The target is the KaiB domain protein from Chloroflexus.

Target sequence: MQQGVVLMDSTNQSVVPLLRLYVAGATSRSTRAITTVRRFCERHLAGHYRLEIIDVYQQPDRAREDHIIATPTLLIVEPGPPTAFIGELRSSDWPRVAAALNLFPNDE

Starting minibinder sequence: PSLAEYLDQFAQTLINLLKEGRLPNIEKNESPEEEKEQFLLFARLFYLEVKAKDPSFENLTLEEVKKFFRERGITYKTFAEYLEEEAKKN

This is the structural model for those sequences.
Amino acid sequence: MQQGVVLMDSTNQSVVPLLRLYVAGATSRSTRAITTVRRFCERHLAGHYRLEIIDVYQQPDRAREDHIIATPTLLIVEPGPPTAFIGELRSSDWPRVAAALNLFPNDE
Amino acid sequence: PSLAEYLDQFAQTLINLLKEGRLPNIEKNESPEEEKEQFLLFARLFYLEVKAKDPSFENLTLEEVKKFFRERGITYKTFAEYLEEEAKKN
Repeated sequence: MQQGVVLMDSTNQSVVPLLRLYVAGATSRSTRAITTVRRFCERHLAGHYRLEIIDVYQQPDRAREDHIIATPTLLIVEPGPPTAFIGELRSSDWPRVAAALNLFPNDE
Repeated sequence: PSLAEYLDQFAQTLINLLKEGRLPNIEKNESPEEEKEQFLLFARLFYLEVKAKDPSFENLTLEEVKKFFRERGITYKTFAEYLEEEAKKN
């Protein structure tokens, strides 16, 4: 039994972000939301992310657990604490989305 | 617990998230069609919340939730405005 040993690895800073996008049905609004979020993630996270697309009609318990009241809703689950963006994402929202993802300036 | 009490619980969770900065914006701009769609979705999500939490509501219908909302003047927009107003209070 191993208790009380915390792995403290400063090089393990690349925690894979987890995003959940809640949509309602297979509509053009849902498709647009999915496309917009995927484009942001590919541009800024370069494939190092997990994106879950959740239809509230198909998985209502997940929507309930995440306190969803409208769609589309983008939930940044990791790197916590969870932060939710309700409604269509606009250009003015993306700086706050990036902040919730702990995005840093690109040194490359 | 009544529907009103469950709605208050539902709201309080979101109010806490707003106060903690974990719900930075709630979009409320809707055309009449979007407002109707958002009302129906909001009513459905609340209906599912109540049925999941309380077996005594096993016979609750979505139409009853819609009626409860209409009688109280509750729409997605007014609910979202209420959350934001309450989150500003101490």

All structures and binding outcomes here are computational predictions, and none has been measured.

## Mutant 1: F42W

Binder Phe42, in helix 2, grazes target Ile69. What would you expect F42W to do to binding strength, if anything?

Result: It is predicted to weaken binding greatly, so the starting design remains the parent sequence. The mutant cannot be placed reliably on the target. Tryptophan may be too large for the space beside Ile69.

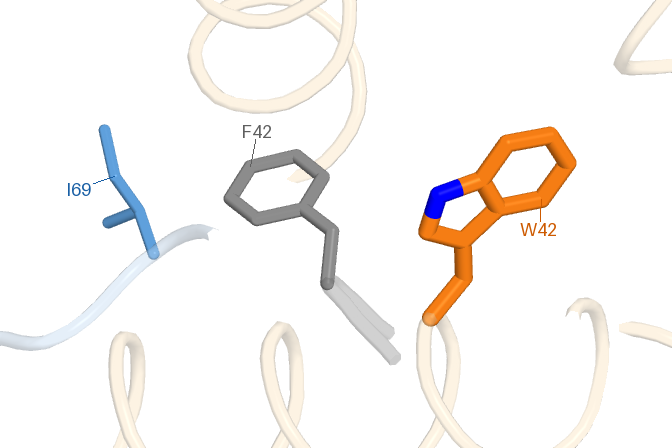
F42W beside target Ile69, with the old side chain in gray, the new one in orange and the target in blue. Each close-up shows one of several predicted models, with close polar atoms joined by dashes; some don't hold up in repeat predictions, and the text doesn't count them.

## Mutant 2: L23V/L83Y

Binder loop residue Leu23 rests against target Ala84 and Ile86, while binder Leu83, in helix 4, just reaches target Ile69. Would L23V/L83Y bind better or worse than the parent sequence?

Result: Far worse in the prediction, with no dependable binding arrangement, and the pair is dropped. Valine may fall short of the target strand, or tyrosine may crowd its surroundings; the effects cannot be separated.

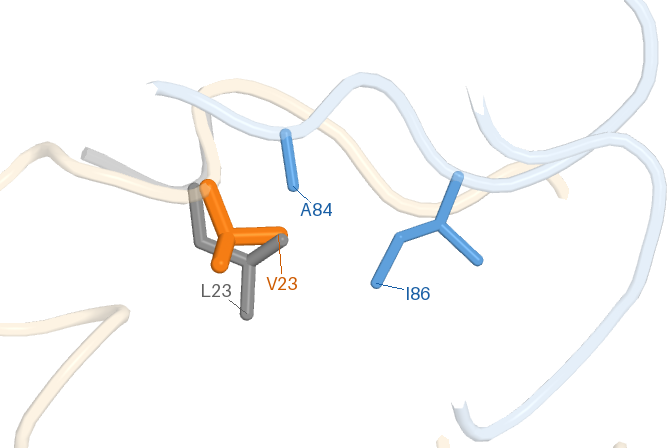
L23V with target Ala84 and Ile86.

## Mutant 3: L41K/E49I

In binder helix 2, Leu41 contacts target Ala24, Tyr57, Ala70 and Thr71, and Glu49 lies against target Arg64. Is binding preserved with L41K/E49I?

Result: No, predicted binding falls sharply, leaving no trustworthy complex, and the parent sequence stays. Lysine brings charge to a largely nonpolar patch, while isoleucine removes a negative charge beside an arginine. Either could hurt.

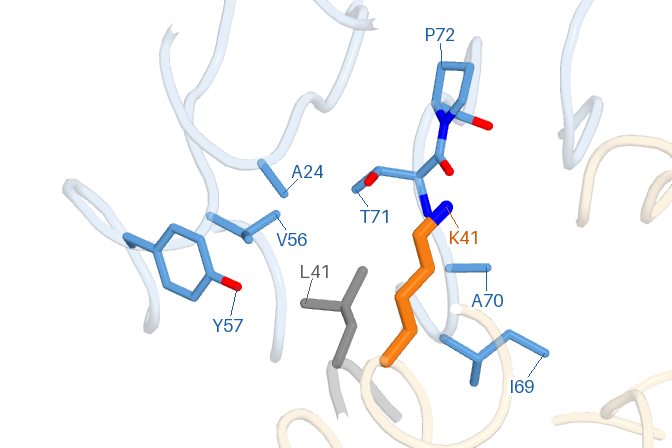
L41K overlaid on the earlier design's pose, near target Ala24, Tyr57, Ala70 and Thr71.

## Mutant 4: N29F/F42K

Binder loop residue Asn29 brushes target Arg90, as binder Phe42 does target Ile69. Would N29F/F42K compromise the binder's hold?

Result: Yes, severely, according to the prediction, and neither mutation is kept. The binding geometry is unresolved. Placing lysine's charge beside hydrophobic Ile69 is a plausible cause, though the new phenylalanine may contribute.

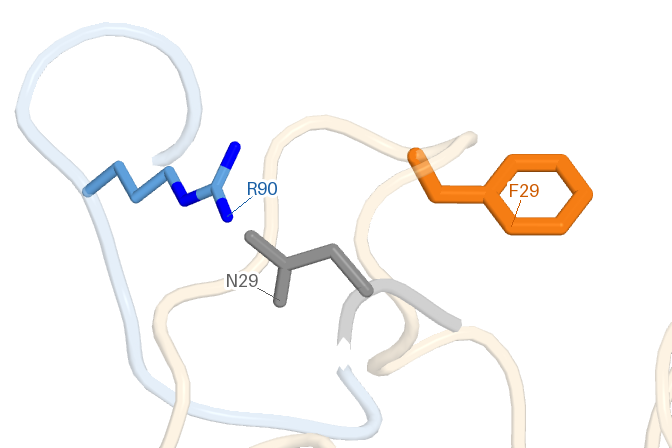
N29F overlaid on the earlier design's pose, beside target Arg90.

## Mutant 5: E27K

Binder loop residue Glu27 shares a backbone hydrogen bond with target Ile86, touches target Gly87 and hydrogen-bonds to the backbone of target Glu88. Is binding worse or better with E27K?

Result: Neither; predicted binding is about the same, and Glu27 stays. Lysine retains those contacts and adds a salt bridge to target Asp93. Tolerance of a reversed charge suggests that the backbone contacts matter more here.

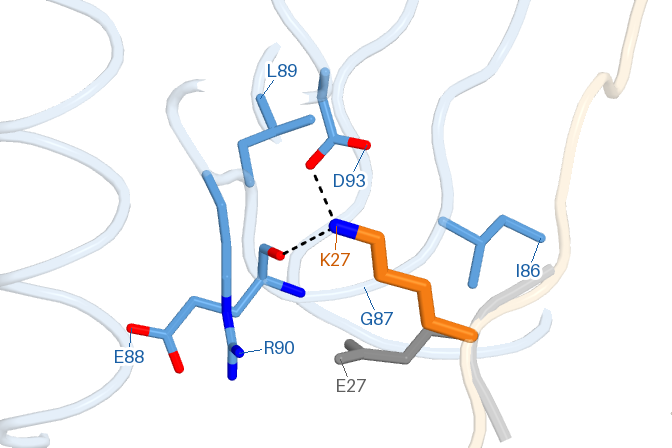
E27K with target Ile86, Gly87, Glu88 and Asp93.

## Mutant 6: L41I/F42L

Binder Leu41 sits against target Ala24, Tyr57, Ala70 and Thr71, while its neighbor Phe42 only skims target Ile69. What consequence does L41I/F42L have for binding?

Result: Predicted binding becomes stronger, and this mutant becomes the parent sequence. Leu42 settles against Ile69, although Ile41 touches its patch only lightly. Binder Gln38 and Leu48 gain contacts with target Ala70 and Pro60 respectively, binder Glu49 forms a salt bridge with target Arg64, and binder Arg44 leaves target Tyr57. Leucine may fit Ile69 better than a rigid ring, but neither mutation can take sole credit.

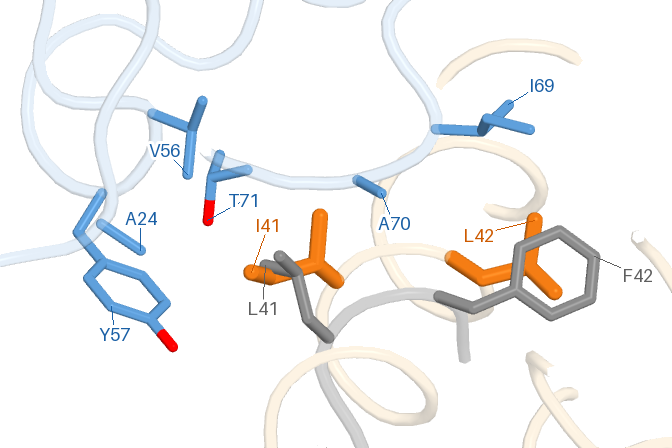
L41I/F42L with target Ala24, Tyr57, Ile69, Ala70 and Thr71.

## Mutant 7: N25F

Binder loop residue Asn25 makes glancing contact with target Phe85, Ile86, Arg90 and Asp93. What would you expect N25F to do to binding?

Result: It is predicted to weaken it greatly, so Asn25 stays. Phenylalanine lies against target Phe85, Ile86, Leu89 and Asp93, but binder Glu27 now sits near the similarly charged target Glu88. Repulsion or loop strain may outweigh the added packing.

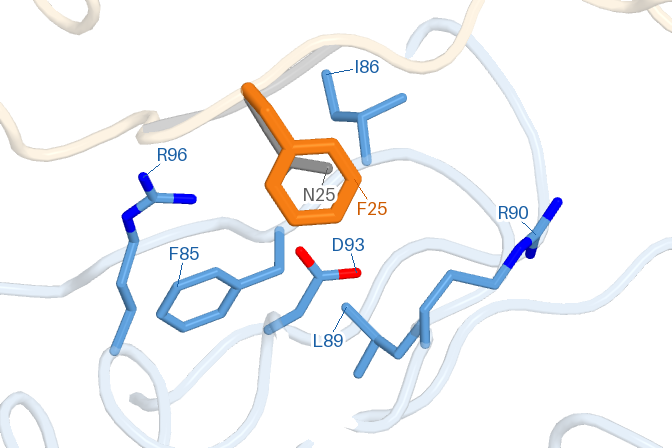
N25F with target Phe85, Ile86, Leu89 and Asp93.

## Mutant 8: E30K

Binder loop residue Glu30 has no lasting contact with the target. Would E30K bind better or worse than the parent sequence?

Result: Far worse, as modelled, and it is set aside. No reliable complex emerges, and direct contacts do not explain the loss. Longer-range repulsion between lysine and target Arg29 is one possibility.

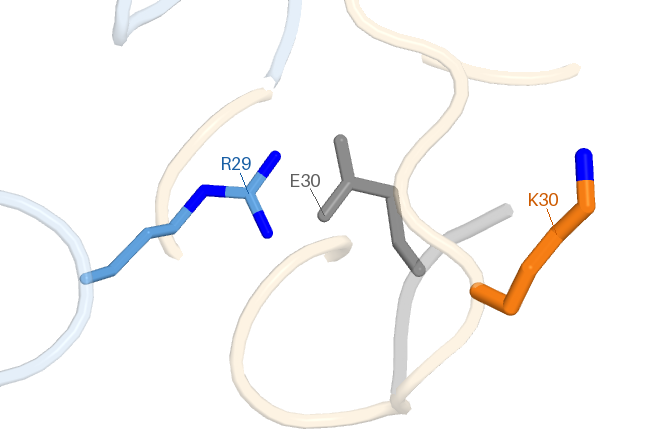
E30K overlaid on the earlier design's pose, with target Arg29.

## Mutant 9: L14W/I41F

Binder Leu14, in helix 1, presses against target Ile69, while binder Ile41 skims the patch around target Tyr57 and Ala70. Is binding preserved with L14W/I41F?

Result: No, computed binding is greatly reduced, and the parent sequence stays. The binder's placement becomes uncertain. Either large aromatic side chain could crowd the interface and hold the helices away from the target.

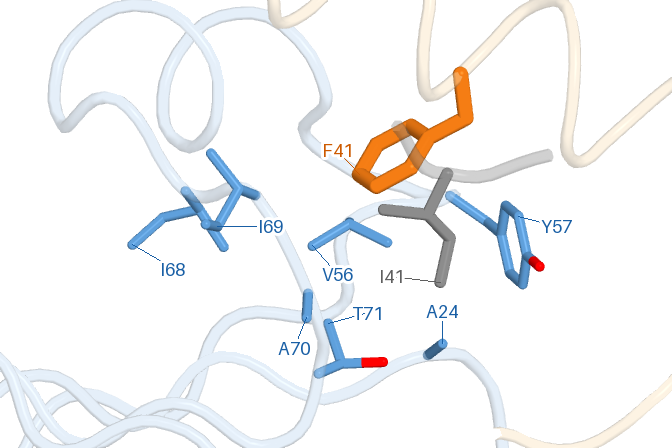
I41F with target Ala24, Tyr57, Ile69 and Ala70.

## Mutant 10: E37D

Binder Glu37, in helix 2, only just reaches target Ala24 and Tyr57. Would E37D compromise the binder's hold?

Result: Unlikely; the predicted hold stays about the same, and the mutation is not carried forward. The shorter aspartate makes no consistent target contact, suggesting that the original light touches contribute little.

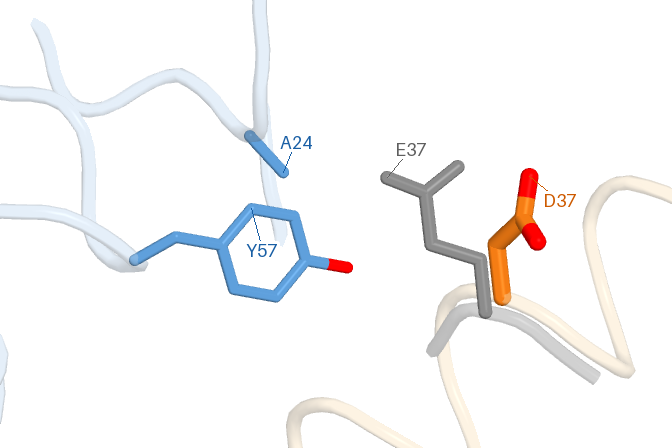
E37D with target Ala24 and Tyr57.

## Mutant 11: I41V

Binder Ile41 lightly touches target Ala24, Val56, Tyr57 and Ile69 through Thr71. Is binding worse or better with I41V?

Result: Neither; modelled binding is essentially unchanged, and Ile41 stays. Valine rests on Ala70, while binder Arg44 and Leu45 gain contacts with Tyr57 and Val56 respectively. Binder Gln38 loses its packing with Ala70, and binder Glu49 its salt bridge to target Arg64. These gains and losses may cancel.

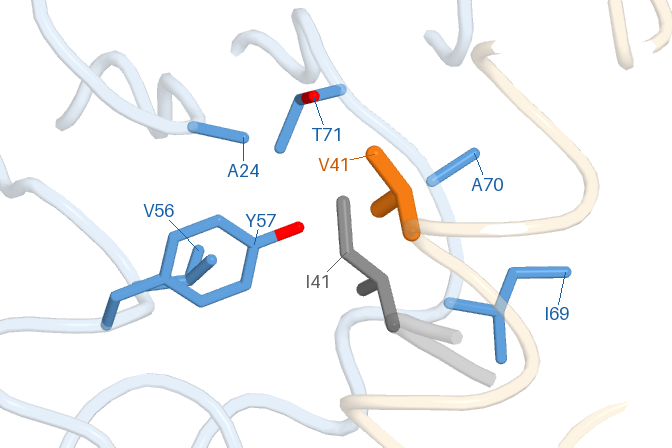
I41V with target Ala24, Val56, Tyr57 and Ala70.

## Mutant 12: I26Q

Binder loop residue Ile26 leans on target Ile86. What consequence does I26Q have for binding?

Result: Predicted binding becomes much weaker, so Ile26 stays. Glutamine contacts target Phe85 and Ile86 and hydrogen-bonds to the latter's backbone. Despite some new packing elsewhere, binder Glu27 loses its backbone bond with Ile86 and its salt bridge with target Arg29, and binder Pro24 loses its hydrogen bond to target Arg96. Hydrophobic isoleucine probably helps keep the loop aligned with the target strand.

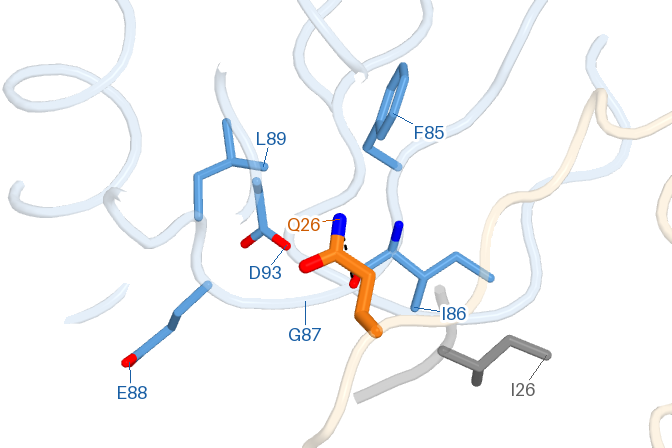
I26Q with target Phe85, Ile86 and Gly87.

## Mutant 13: L23H/E27Y

Binder Leu23 contacts target Ala84 and Ile86, while binder Glu27 engages target Arg29 and Ile86 through Glu88. What would you expect L23H/E27Y to do to binding?

Result: It is expected to weaken it, and the pair is dropped. His23 keeps leucine's contacts, but Tyr27 disengages. Binder Glu37 now pairs with Arg29, and binder Arg44 meets target Tyr57. The lost contacts at position 27 are a likely cause, though histidine cannot be cleared.

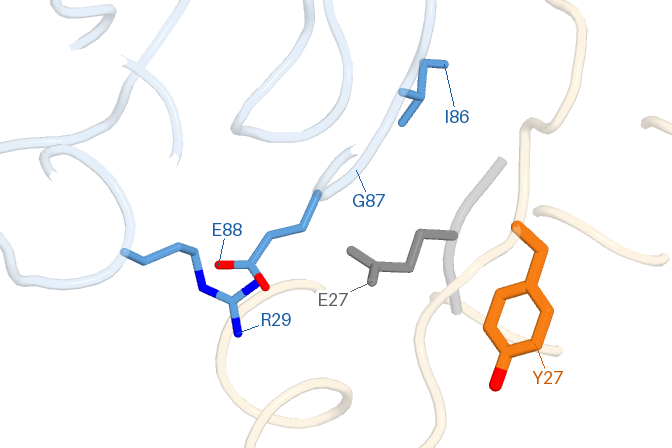
E27Y with target Arg29, Ile86, Gly87 and Glu88.

## Mutant 14: L18I

Binder Leu18, in helix 1, makes no sustained target contact. Would L18I bind better or worse than the parent sequence?

Result: Better in the prediction, and L18I joins the parent sequence. Ile18 also stays off the target. However, binder Asn25 gains a backbone hydrogen bond with target Ile86 and binder Arg44 meets target Tyr57, while binder Glu49 loses its salt bridge to target Arg64. The benefit is probably indirect, with altered internal packing repositioning the loop.

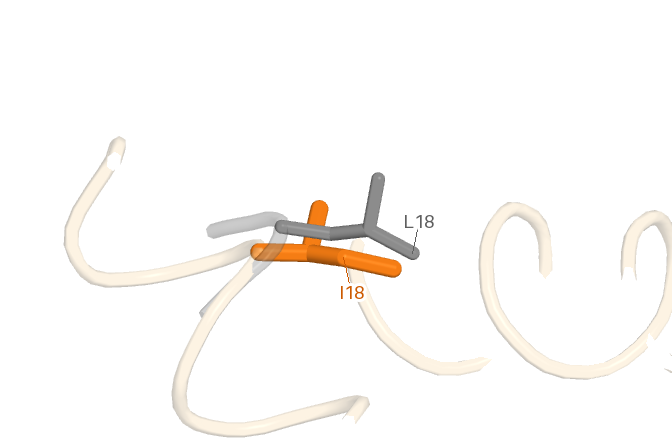
L18I, with no target residue close enough to draw.

## Mutant 15: L45A

Binder Leu45, in helix 2, lies against target Ile68 and Ile69. Is binding preserved with L45A?

Result: Predicted binding is preserved and improved, so L45A is carried forward. Alanine retains only the Ile69 contact, and binder Leu48 leaves target Pro60. In exchange, binder Asn25 adds a hydrogen bond to target Ile86's backbone, binder Glu27 forms a salt bridge with target Arg90, and binder Ile41 settles onto target Ala70. A smaller side chain may let the whole binder seat more comfortably.

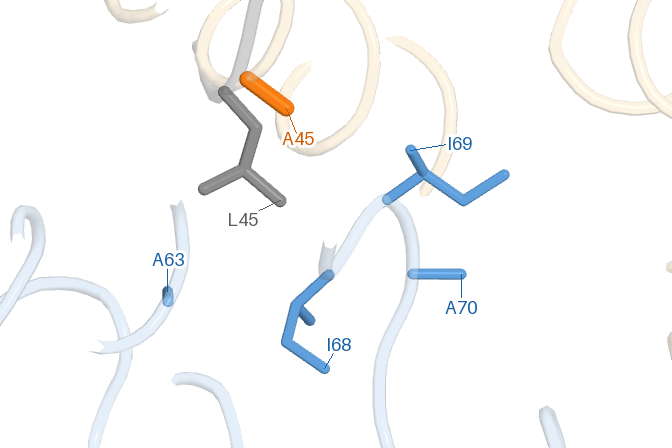
L45A with target Ala63, Ile68, Ile69 and Ala70.

## Mutant 16: Y76W

Binder Tyr76, in helix 4, rests on target Ala70. Would Y76W compromise the binder's hold?

Result: Unlikely; the computed hold is about the same, and Tyr76 stays. Tryptophan reaches target Ile69 and Ile86 as well as Ala70. There seems to be room for a larger ring, but the extra contact brings no clear benefit.

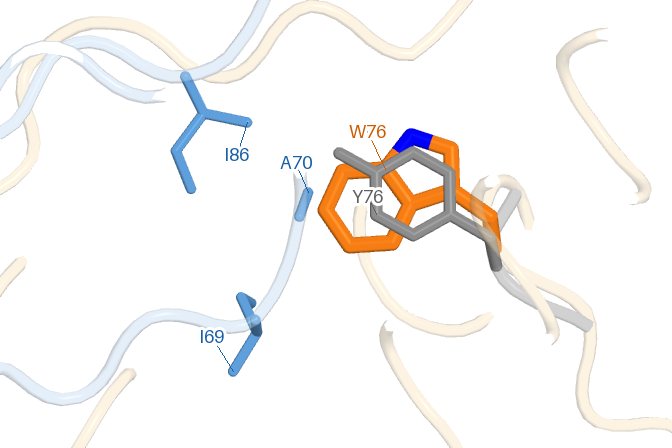
Y76W with target Ile69, Ala70 and Ile86.

## Mutant 17: F10Y/Q38I

Binder Phe10, in helix 1, contacts target Ile69. Binder Gln38, in helix 2, touches target Ala70 and hydrogen-bonds to target Thr71's backbone. Is binding worse or better with F10Y/Q38I?

Result: Much worse, as predicted, with no convincing bound structure, and the parent sequence stays. Tyrosine may bury a hydroxyl in nonpolar surroundings, and isoleucine's side chain cannot make glutamine's hydrogen bond. Either or both could be responsible.

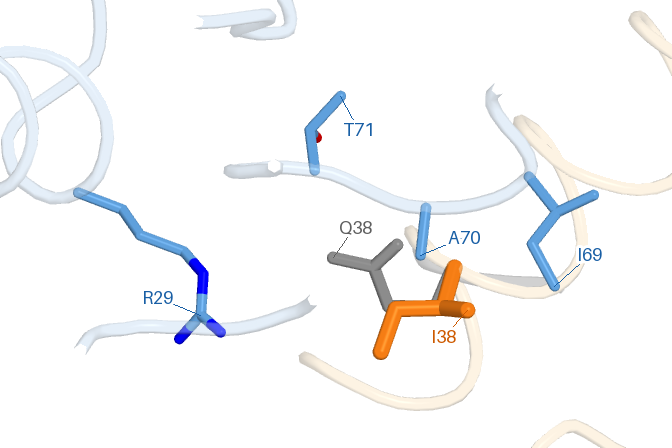
Q38I overlaid on the earlier design's pose, with target Arg29, Ile69, Ala70 and Thr71.

## What the target wants

The best design overall is mutant 15, which carries L18I/L41I/F42L/L45A. It is predicted to bind far better than the start, and its interface is modelled with confidence.

Final sequence: PSLAEYLDQFAQTLINLIKEGRLPNIEKNESPEEEKEQFLILARAFYLEVKAKDPSFENLTLEEVKKFFRERGITYKTFAEYLEEEAKKN

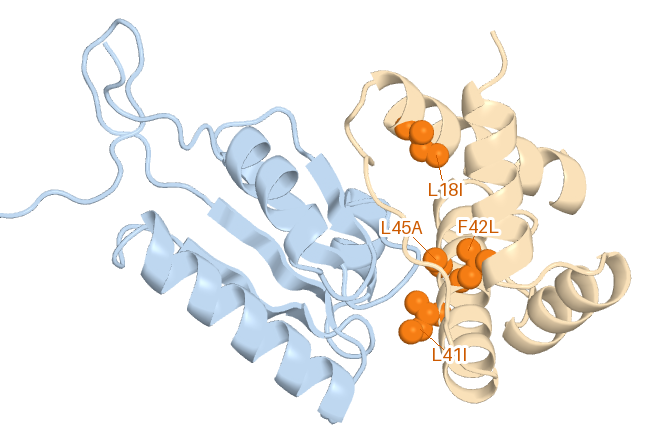
The final complex, with the target in pale blue, the binder in pale orange and side chains that differ from the start as orange spheres.

The predictions favor a hydrophobic cradle around target Ile69, built from binder Phe10, Leu14, Leu42 and Ala45. Modest size suits helix 2: isoleucine or valine at 41, leucine at 42 and alanine at 45. Nearby, binder Gln38 supplies a hydrogen bond to target Thr71's backbone, and binder position 76 accepts tyrosine or tryptophan.

They also favor a binder loop, Arg22 through Glu27, that pairs its backbone with target Ala84 and Ile86. This loop does best with hydrophobic Leu23 and Ile26 and small, polar Asn25. Position 27 tolerates lysine in the starting design, though in the final one its glutamate forms salt bridges with target Arg29 and Arg90. Away from the interface, isoleucine is preferred to leucine at binder position 18.

In the binder, the predictions disfavor tryptophan at 42, phenylalanine at 25, glutamine at 26 and lysine at 30. Paired mutations also caution, less conclusively, against lysine at 41 or 42 and aromatic rings at 14 or 41. Overall, they favor side chains that let the cradle and the loop fit together over those that merely add contacts.